Engineer: The target is the sulfur carrier protein ThiS from Endozoicomonadaceae: MNILVNNQSVSLDKDTTLTGLLKHLKQPQSSIALAVNQQVISRSLWDTHTIKESDHITLITATAGG

The starting antibody Fv, with each chain numbered sequentially, is: VH: QVQLQQSGTELVMPGASVKMSCKASGYTFTSYSMHWVKQRPGQGLEWIGSIFPGYGVISHNEKFKGKATLTVDESSSTAYMQLSSLTSEDSAVYFCSRGGINPYLLEYWGQGTSVTVSS VL: DIVLTQSPAILSVSPGERVSFSCRASQNIDEYLHWYQQRTNESPRLIIKYADELESGIPSRFSGSGSGTDFTLSINSVESEDIADYYCQQSSDDPITFGGGTKLELK

Predicted starting complex, target first:
Amino acid sequence: MNILVNNQSVSLDKDTTLTGLLKHLKQPQSSIALAVNQQVISRSLWDTHTIKESDHITLITATAGG
Amino acid sequence: QVQLQQSGTELVMPGASVKMSCKASGYTFTSYSMHWVKQRPGQGLEWIGSIFPGYGVISHNEKFKGKATLTVDESSSTAYMQLSSLTSEDSAVYFCSRGGINPYLLEYWGQGTSVTVSS
Amino acid sequence: DIVLTQSPAILSVSPGERVSFSCRASQNIDEYLHWYQQRTNESPRLIIKYADELESGIPSRFSGSGSGTDFTLSINSVESEDIADYYCQQSSDDPITFGGGTKLELK
């Protein structure tokens, strides 16, 4: 399936979760937030949130402690 | 083509504040993080923090909390950094830099803004 | 904070020589180590990402290796345009940090 990540095209396997995307992109899970279609997704849901065809995903700089 | 154009040299008095700009072009401003990095002469690079336009999320180095204030103007695709309570330790070149898909990979850099705090 | 220690502080070489830059992290950072080049009076430029991936547009004489805590940047045949300061940067943990740099100069 094809999606946009920070406005760039990325090709993924079906049933990829948000955690799976981060592994594909070589991203540590710390110090970021994720939005799907302009909605921020709670970190507790990343292991179970399945990405859909044509989703727009944004990796956002964020610190847990500020 | 991605370009980051920073504002010009600043000569300022101790205790004052300065606000510098970084105007972005050639990409979707709200899709990437914007970082600020400090470089003193003969000293390495120090990350100040970042702002993600559109979401308004700010991440910063604890060392610069209270010193640096990061903002954006989406309509002009411009990021700003204000430095407050200036001392001689704030004399440096300050760069803006755009993150990539990995938001902590600093892929594009502005030309730098030189700040000199008079004694 | 993760401390990155670069050595040596200065490398002096002749054109055509192979040179290596060292970066050591104070804790495991896996492959989340990146290299930047900064020529005199210029901005830094990303040259290597994720320890060993060459950035687009960077000459193939540059390479990177390492993982965990020990990382190396290499230039297999130095050219005059490679004269610059080189910095490593980690993206494993907040805040992101840079090494102190290594200056490459010609003999």
């Amino acid at each position: 399936m094809n999606i946009l990540v920070n406005n760039q095209s990325v090709s993924l396997d079906k049933d990829t979760t948000l955690t799976g995307l981060l592994k594909h992109l070589k991203q540590p899970q710390s110090s970021i937030a994720l939005a799907v279609n302009q909605q921020v997704i709670s970190r507790s849901l990343w292991d179970t949130h399945t990405i859909k065809e044509s989703d727009h995903i944004t990796l956002i700089t964020a610190t847990a402690g500020g | 083509q991605v370009q980051l154009q920073q504002s010009g040299t600043e000569l300022v008095m101790p205790g004052a504040s300065v606000k510098m700009s970084c105007k972005a072009s050639g990409y979707t401003f709200t899709s990437y993080s914007m970082h600020w990095v400090k470089q003193r002469p003969g000293q390495g690079l120090e990350w100040i923090g970042s702002i993600f336009p559109g979401y308004g999320v700010i991440s910063h180095n604890e060392k610069f909390k209270g010193k640096a204030t990061l903002t954006v103007d989406e309509s002009s695709s411009t990021a700003y950094m204000q430095l407050s309570s200036l001392t001689s330790e704030d004399s440096a070149v300050y760069f803006c830099s755009r993150g990539g898909i990995n938001p902590y990979l600093l892929e594009y850099w502005g030309q730098g803004t030189s700040v000199t705090v008079s004694s | 904070d993760i401390v990155l220690t670069q050595s040596p502080a200065i490398l002096s070489v002749s054109p055509g020589e192979r040179v290596s830059f060292s970066c050591r992290a104070s804790q495991n950072i896996d492959e989340y180590l990146h290299w930047y080049q900064q020529r005199t009076n210029e901005s830094p430029r990303l040259i290597i990402k994720y320890a060993d991936e060459l950035e687009s547009g960077i000459p193939s004489r540059f390479s990177g290796s390492g993982s965990g805590t020990d990382f190396t940047l290499s230039i297999n045949s130095v050219e005059s345009e490679d004269i610059a300061d080189y910095y490593c940067q980690q993206s494993s943990d907040d805040p992101i940090t840079f090494g102190g740099g290594t200056k490459l100069e010609l003999k």

Where does it sit?

Analyst: The heavy chain covers target N6 to Q8 and the stretch from T58 to T63, while the light chain meets K26 to S31. Every structure and outcome here is a prediction, so effects on binding are plausible guesses rather than measurements.

Engineer: Take heavy-chain F52Y and Y104F with light-chain Y32F and D94F. Beforehand, F52 lies against target T58 and I60, Y104 against S31 and T61, and Y32 against K26 and P28, while D94 grazes S31 and T63. What happens?

Analyst: This step underperforms the start badly in silico. No reliable pose emerges, so no single swap can be blamed.

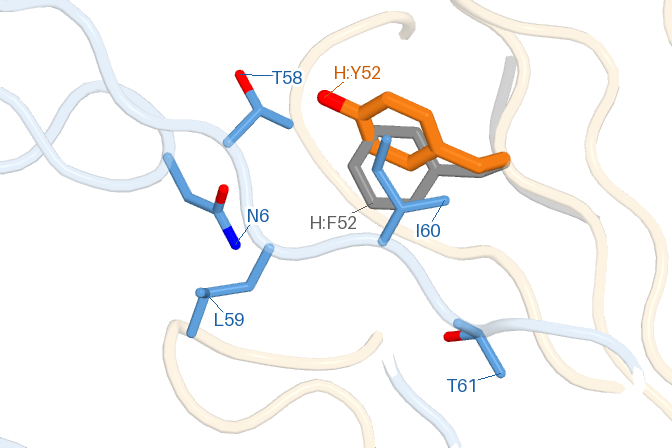
Heavy-chain F52Y near target T58 and I60, with the old side chain gray, the new one orange and the target blue. Dashes in these pictures mark polar contacts in a single prediction; some don't hold up in repeat predictions, and the text doesn't count them.

Engineer: And light-chain D94A alone, replacing that aspartate beside target S31 and T63?

Analyst: It outperforms the start in silico and becomes the reference. The A94 backbone hydrogen-bonds to target S31, and light-chain D93 gains a bond there too. Shedding a poorly partnered charge probably lets the loop settle.

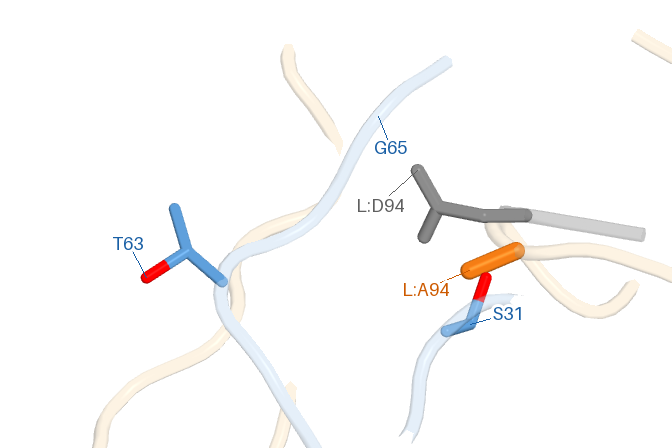
Light-chain D94A with target S31, T63 and G65.

Engineer: What about heavy-chain Y104F with light-chain I29V, Y32F and S91G? Y104 bonds to the target S31 backbone and touches I32 and T61. Y32 covers target K26 to P28, S91 brushes P28, and I29 has no lasting contact.

Analyst: In silico, that underperforms the reference by a wide margin. Both phenylalanines keep the packing, but F104 has no hydroxyl for the S31 bond. Heavy-chain I101 and P103 also leave target L25 and L59, respectively. Any of these losses could contribute.

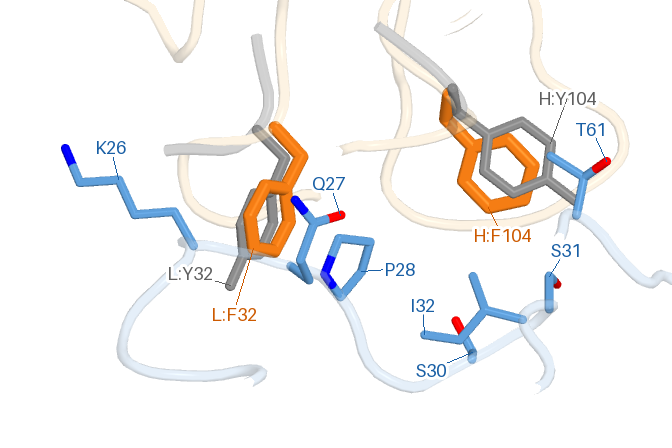
Heavy-chain Y104F and light-chain Y32F with target K26 to P28, S31 and T61.

Engineer: Suppose that same tyrosine, lying across target S31, I32 and T61, changes alone through heavy-chain Y104H.

Analyst: The swap heavily underperforms in silico. Histidine keeps the S31 bond but misses I32, while heavy-chain S59 and I101 lose their packing on target T63 and V5. In this setting, the smaller ring may seat the loop less well.

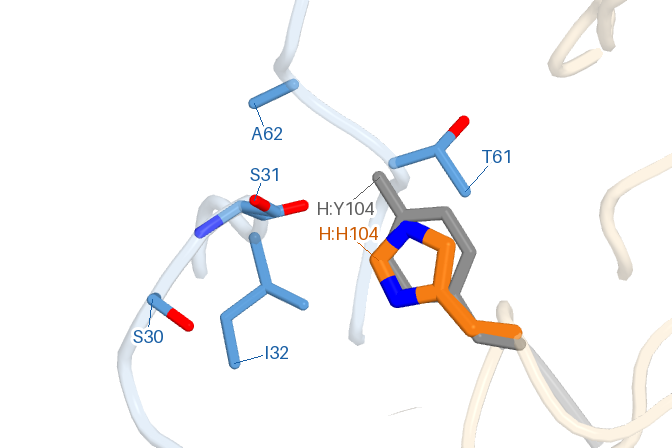
Heavy-chain Y104H with target S31, I32 and T61.

Engineer: How does heavy-chain F52A fare, removing the ring from target T58 and I60?

Analyst: It roughly ties in silico, and the reference stays. Alanine still touches I60. Light-chain Y50 and E53 let go of target K26, but heavy-chain S33 gains bonds to T61 and Y55 trades T58 for Q38, which may compensate.

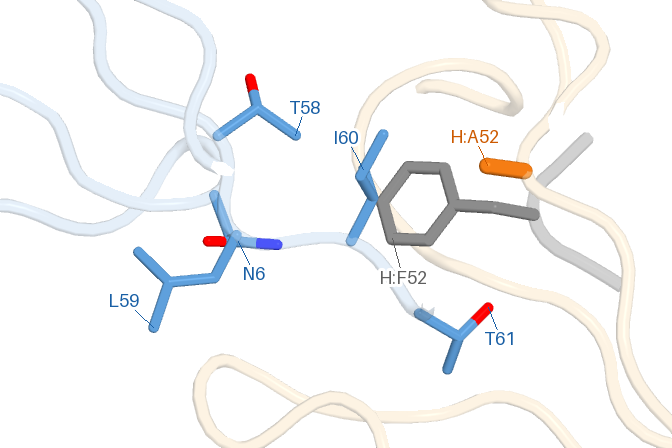
Heavy-chain F52A beside target T58 and I60.

Engineer: Consider heavy-chain S33V and F52Y with light-chain Y32F and S91G. S33 rests on target T61, F52 on T58 and I60, and Y32 on K26 to P28, which S91 just reaches at P28.

Analyst: Together they underperform severely in silico. With no trustworthy pose, the cause remains open.

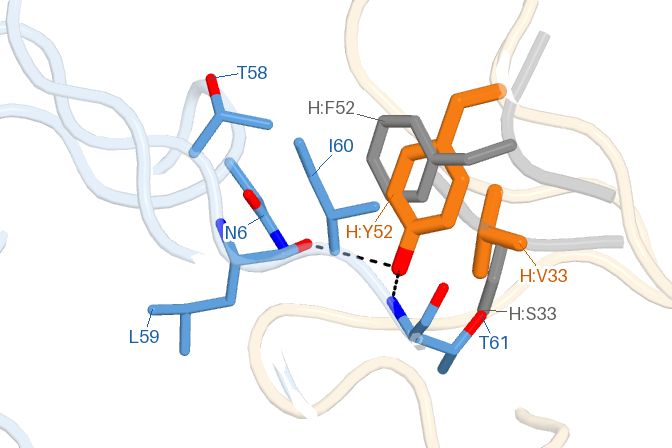
Heavy-chain F52Y and S33V near target T58 to T61.

Engineer: Does heavy-chain F52L change things over target T58 and I60?

Analyst: Leucine underperforms sharply in silico. It keeps I60 and loses T58, while heavy-chain S59 gains a bond to target T61. Alanine loses T58 without a net penalty, so the contacts don't explain this. The branched shape may fit awkwardly.

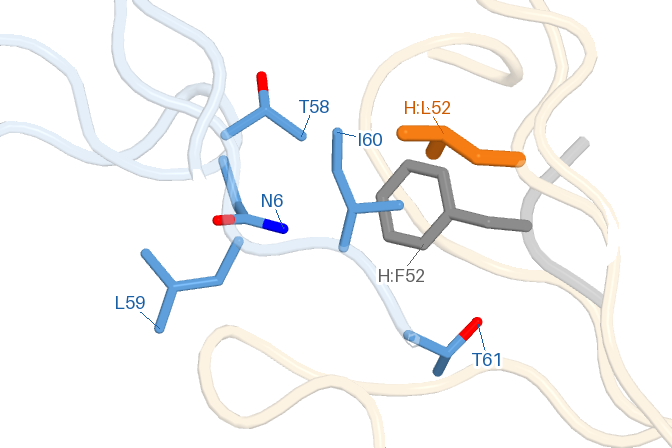
Heavy-chain L52, replacing phenylalanine, near target T58 and I60.

Engineer: Heavy-chain G56 makes no stable contact with the target. What does G56D do?

Analyst: It comes out about level in silico and isn't kept. Aspartate also stays clear of the target, which probably explains why the charge is tolerated.

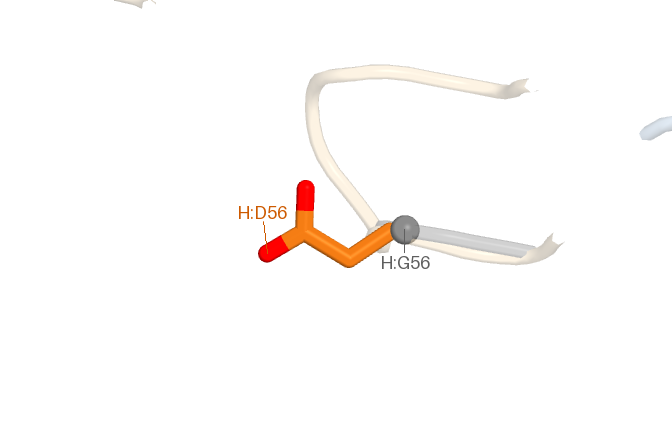
Heavy-chain G56D, with no target residue close enough to draw.

Engineer: Its neighbor spans target A35, T58 and I60. What about heavy-chain Y55M?

Analyst: That swap underperforms the reference greatly in silico. Methionine holds A35 and I60 but loses T58, though heavy-chain S33 gains a bond to target T61 and P103 reaches I60. A broad ring likely covers this mostly nonpolar patch better than a flexible chain.

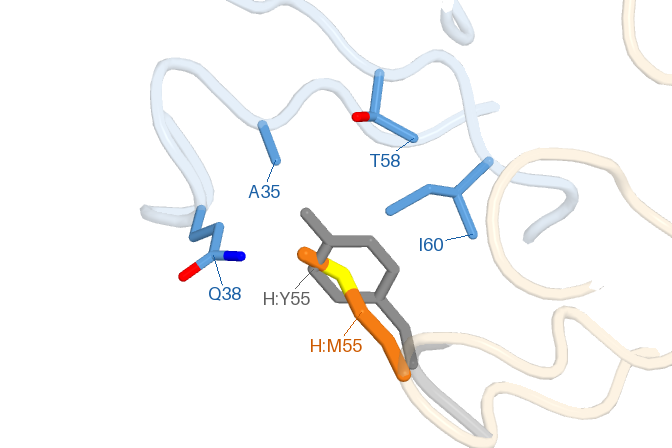
Heavy-chain Y55M with target A35, Q38, T58 and I60.

Engineer: Now combine heavy-chain Y104D with light-chain S91A, S92D and D93N. Y104 covers target S31, I32 and T61, S91 skims P28, the S92 backbone bonds to S30, and D93 bonds to S31.

Analyst: In silico, the combination underperforms by a long way. D104 bonds to target S31 and T61 but gives up the ring's packing. D92 keeps its bond, N93 shifts to S30, and light-chain A94 loses S31. New polar contacts may not repay the cost of burying charge, though the swaps can't be separated.

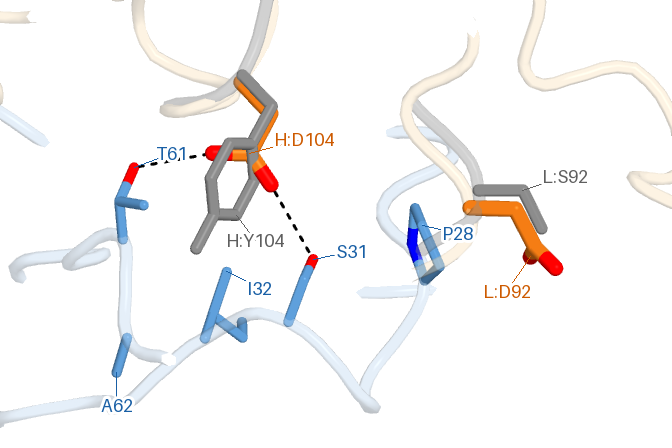
Heavy-chain Y104D and light-chain S92D with target P28, S31, I32 and T61.

Engineer: What of heavy-chain S31H and S50L with light-chain Y50E and D93L? The heavy-chain serines bond to target N6 and T61, respectively, the first through its backbone. Y50 leans on target K26, and D93 bonds to target S31.

Analyst: This set also underperforms markedly in silico, and the model cannot place it with confidence. Leucine side chains cannot hydrogen-bond, which might matter, but nothing isolates that effect.

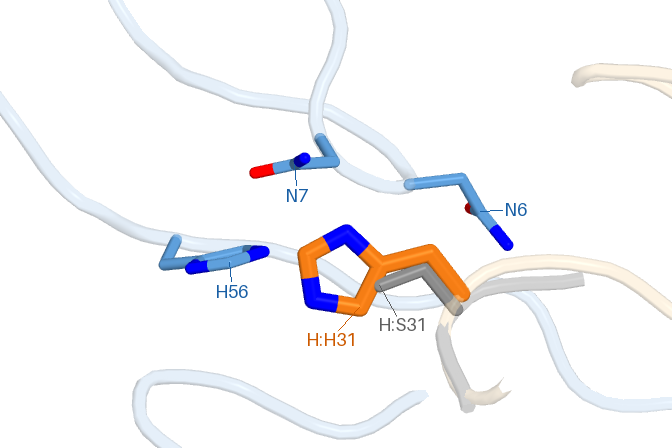
Heavy-chain S31H, laid onto the earlier design's pose, near target N6, N7 and H56.

Engineer: And heavy-chain F52Y and G56D with light-chain Y32F and A94S? F52 meets target T58 and I60, G56 has no partner, Y32 meets K26 to P28, and the A94 backbone bonds to S31.

Analyst: The step underperforms drastically in silico, again without a dependable pose. Heavy-chain F52Y and light-chain Y32F recur in several such variants, but neither appears alone, so they are only suspects.

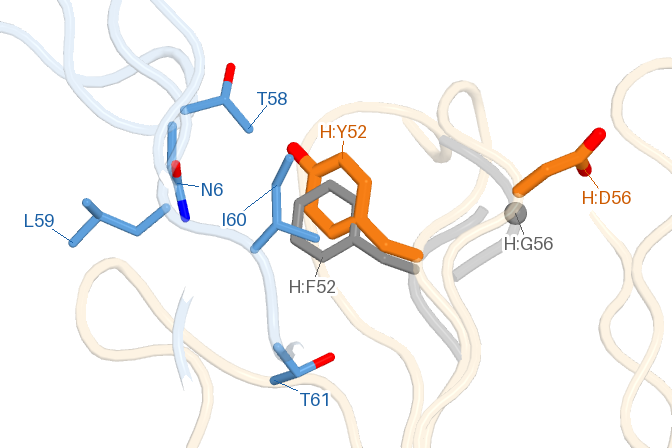
Heavy-chain F52Y and G56D near target T58 to T61.

Engineer: Take heavy-chain Y32H and Y104H with light-chain Y50H and S92K. Heavy-chain Y32 bonds to target N6 and Q8, and Y104 covers S31, I32 and T61. Y50 rests on K26, and the S92 backbone bonds to S30.

Analyst: These outperform the reference in silico, and all carry forward. H50 adds a bond to the target K26 backbone, and light-chain E53 now packs against K26. H32 keeps only Q8, K92 keeps S30, and H104 touches S31 and T61 without its bond. The closer hold on K26 may help, but credit belongs to the group. Y104H is costly alone, so its neighbors seem to offset or alter its effect.

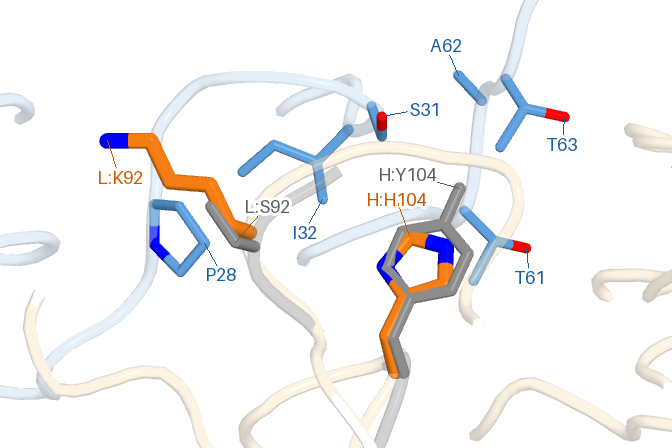
Heavy-chain Y104H and light-chain S92K with target P28, S31, T61 and T63.

Engineer: From there, what does light-chain Y32N do to the ring's contact with target K26, Q27 and P28?

Analyst: It underperforms in silico. Asparagine touches only P28. Light-chain H50 loses its K26 bond and heavy-chain N102 its bond to target L25, despite gains at target Q27, S31 and T61. The tyrosine probably braces this target loop for its neighbors.

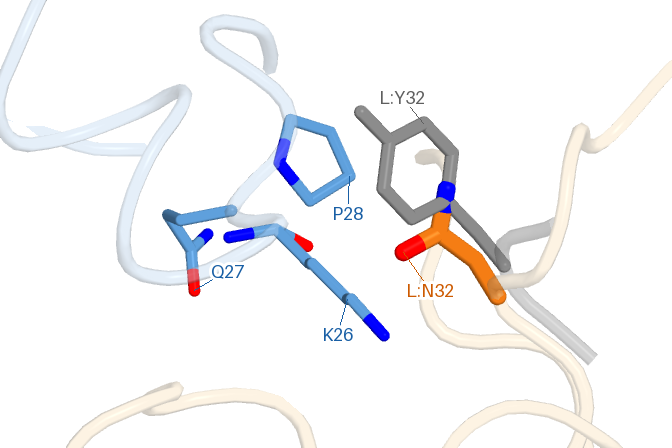
Light-chain Y32N with target K26, Q27 and P28.

Engineer: How about heavy-chain S33D, where serine sits against target T61?

Analyst: Aspartate outperforms the reference in silico and is kept. It bonds to both the backbone and side chain of T61. Heavy-chain S50 loses its T61 bond, but S59 gains one, P103 reaches target I60, and H104 regains its bond to target S31. The carboxylate likely suits the threonine's hydroxyl and backbone NH, both donors.

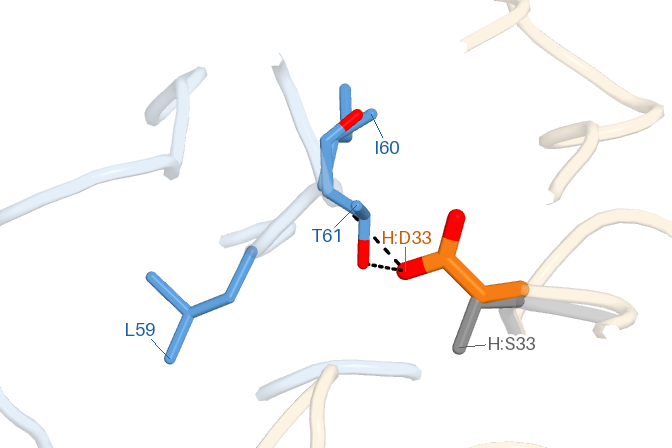
Heavy-chain S33D with target L59, I60 and T61.

Engineer: Which design comes out best overall?

Analyst: The one with heavy-chain Y32H, S33D and Y104H and light-chain Y50H, S92K and A94 in place of D94. It far outperforms the start in silico, with a confidently predicted interface. Its sequence is: VH: QVQLQQSGTELVMPGASVKMSCKASGYTFTSHDMHWVKQRPGQGLEWIGSIFPGYGVISHNEKFKGKATLTVDESSSTAYMQLSSLTSEDSAVYFCSRGGINPHLLEYWGQGTSVTVSS VL: DIVLTQSPAILSVSPGERVSFSCRASQNIDEYLHWYQQRTNESPRLIIKHADELESGIPSRFSGSGSGTDFTLSINSVESEDIADYYCQQSKDAPITFGGGTKLELK

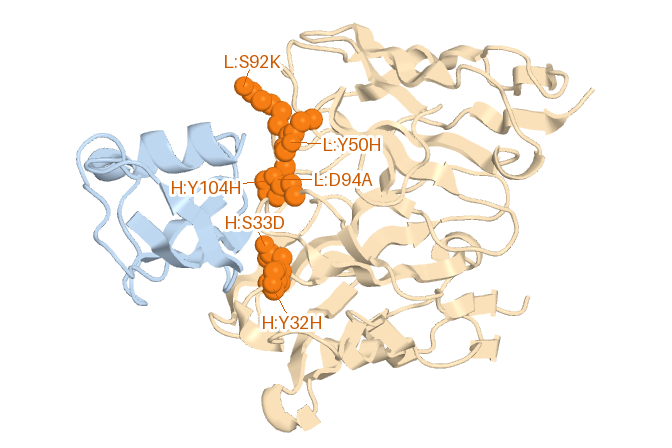
The final complex, with the target pale blue, the binder pale orange and side chains that differ from the start as orange spheres.

Engineer: So what does this target want from a binder?

Analyst: The predictions favor an acceptor, aspartate at heavy-chain 33, facing target T61, and an aromatic ring at heavy-chain 55 over A35, T58 and I60. Heavy-chain 52 accepts phenylalanine or alanine. Target K26 to P28 suits tyrosine at light-chain 32, with H50 and E53 holding K26 in the best design. Beside target S31, they favor small, neutral alanine at light-chain 94.

Heavy-chain 104 appears to need a ring that can hydrogen-bond, with histidine succeeding only alongside other swaps. Heavy-chain T28, S31 and H32 hold target N6 and N7, and I101 covers V5, Q8 and L25, though none is changed alone. The predictions argue against leucine at heavy-chain 52, methionine at heavy-chain 55 and asparagine at light-chain 32, and against assuming that extra hydrogen bonds make up for lost packing.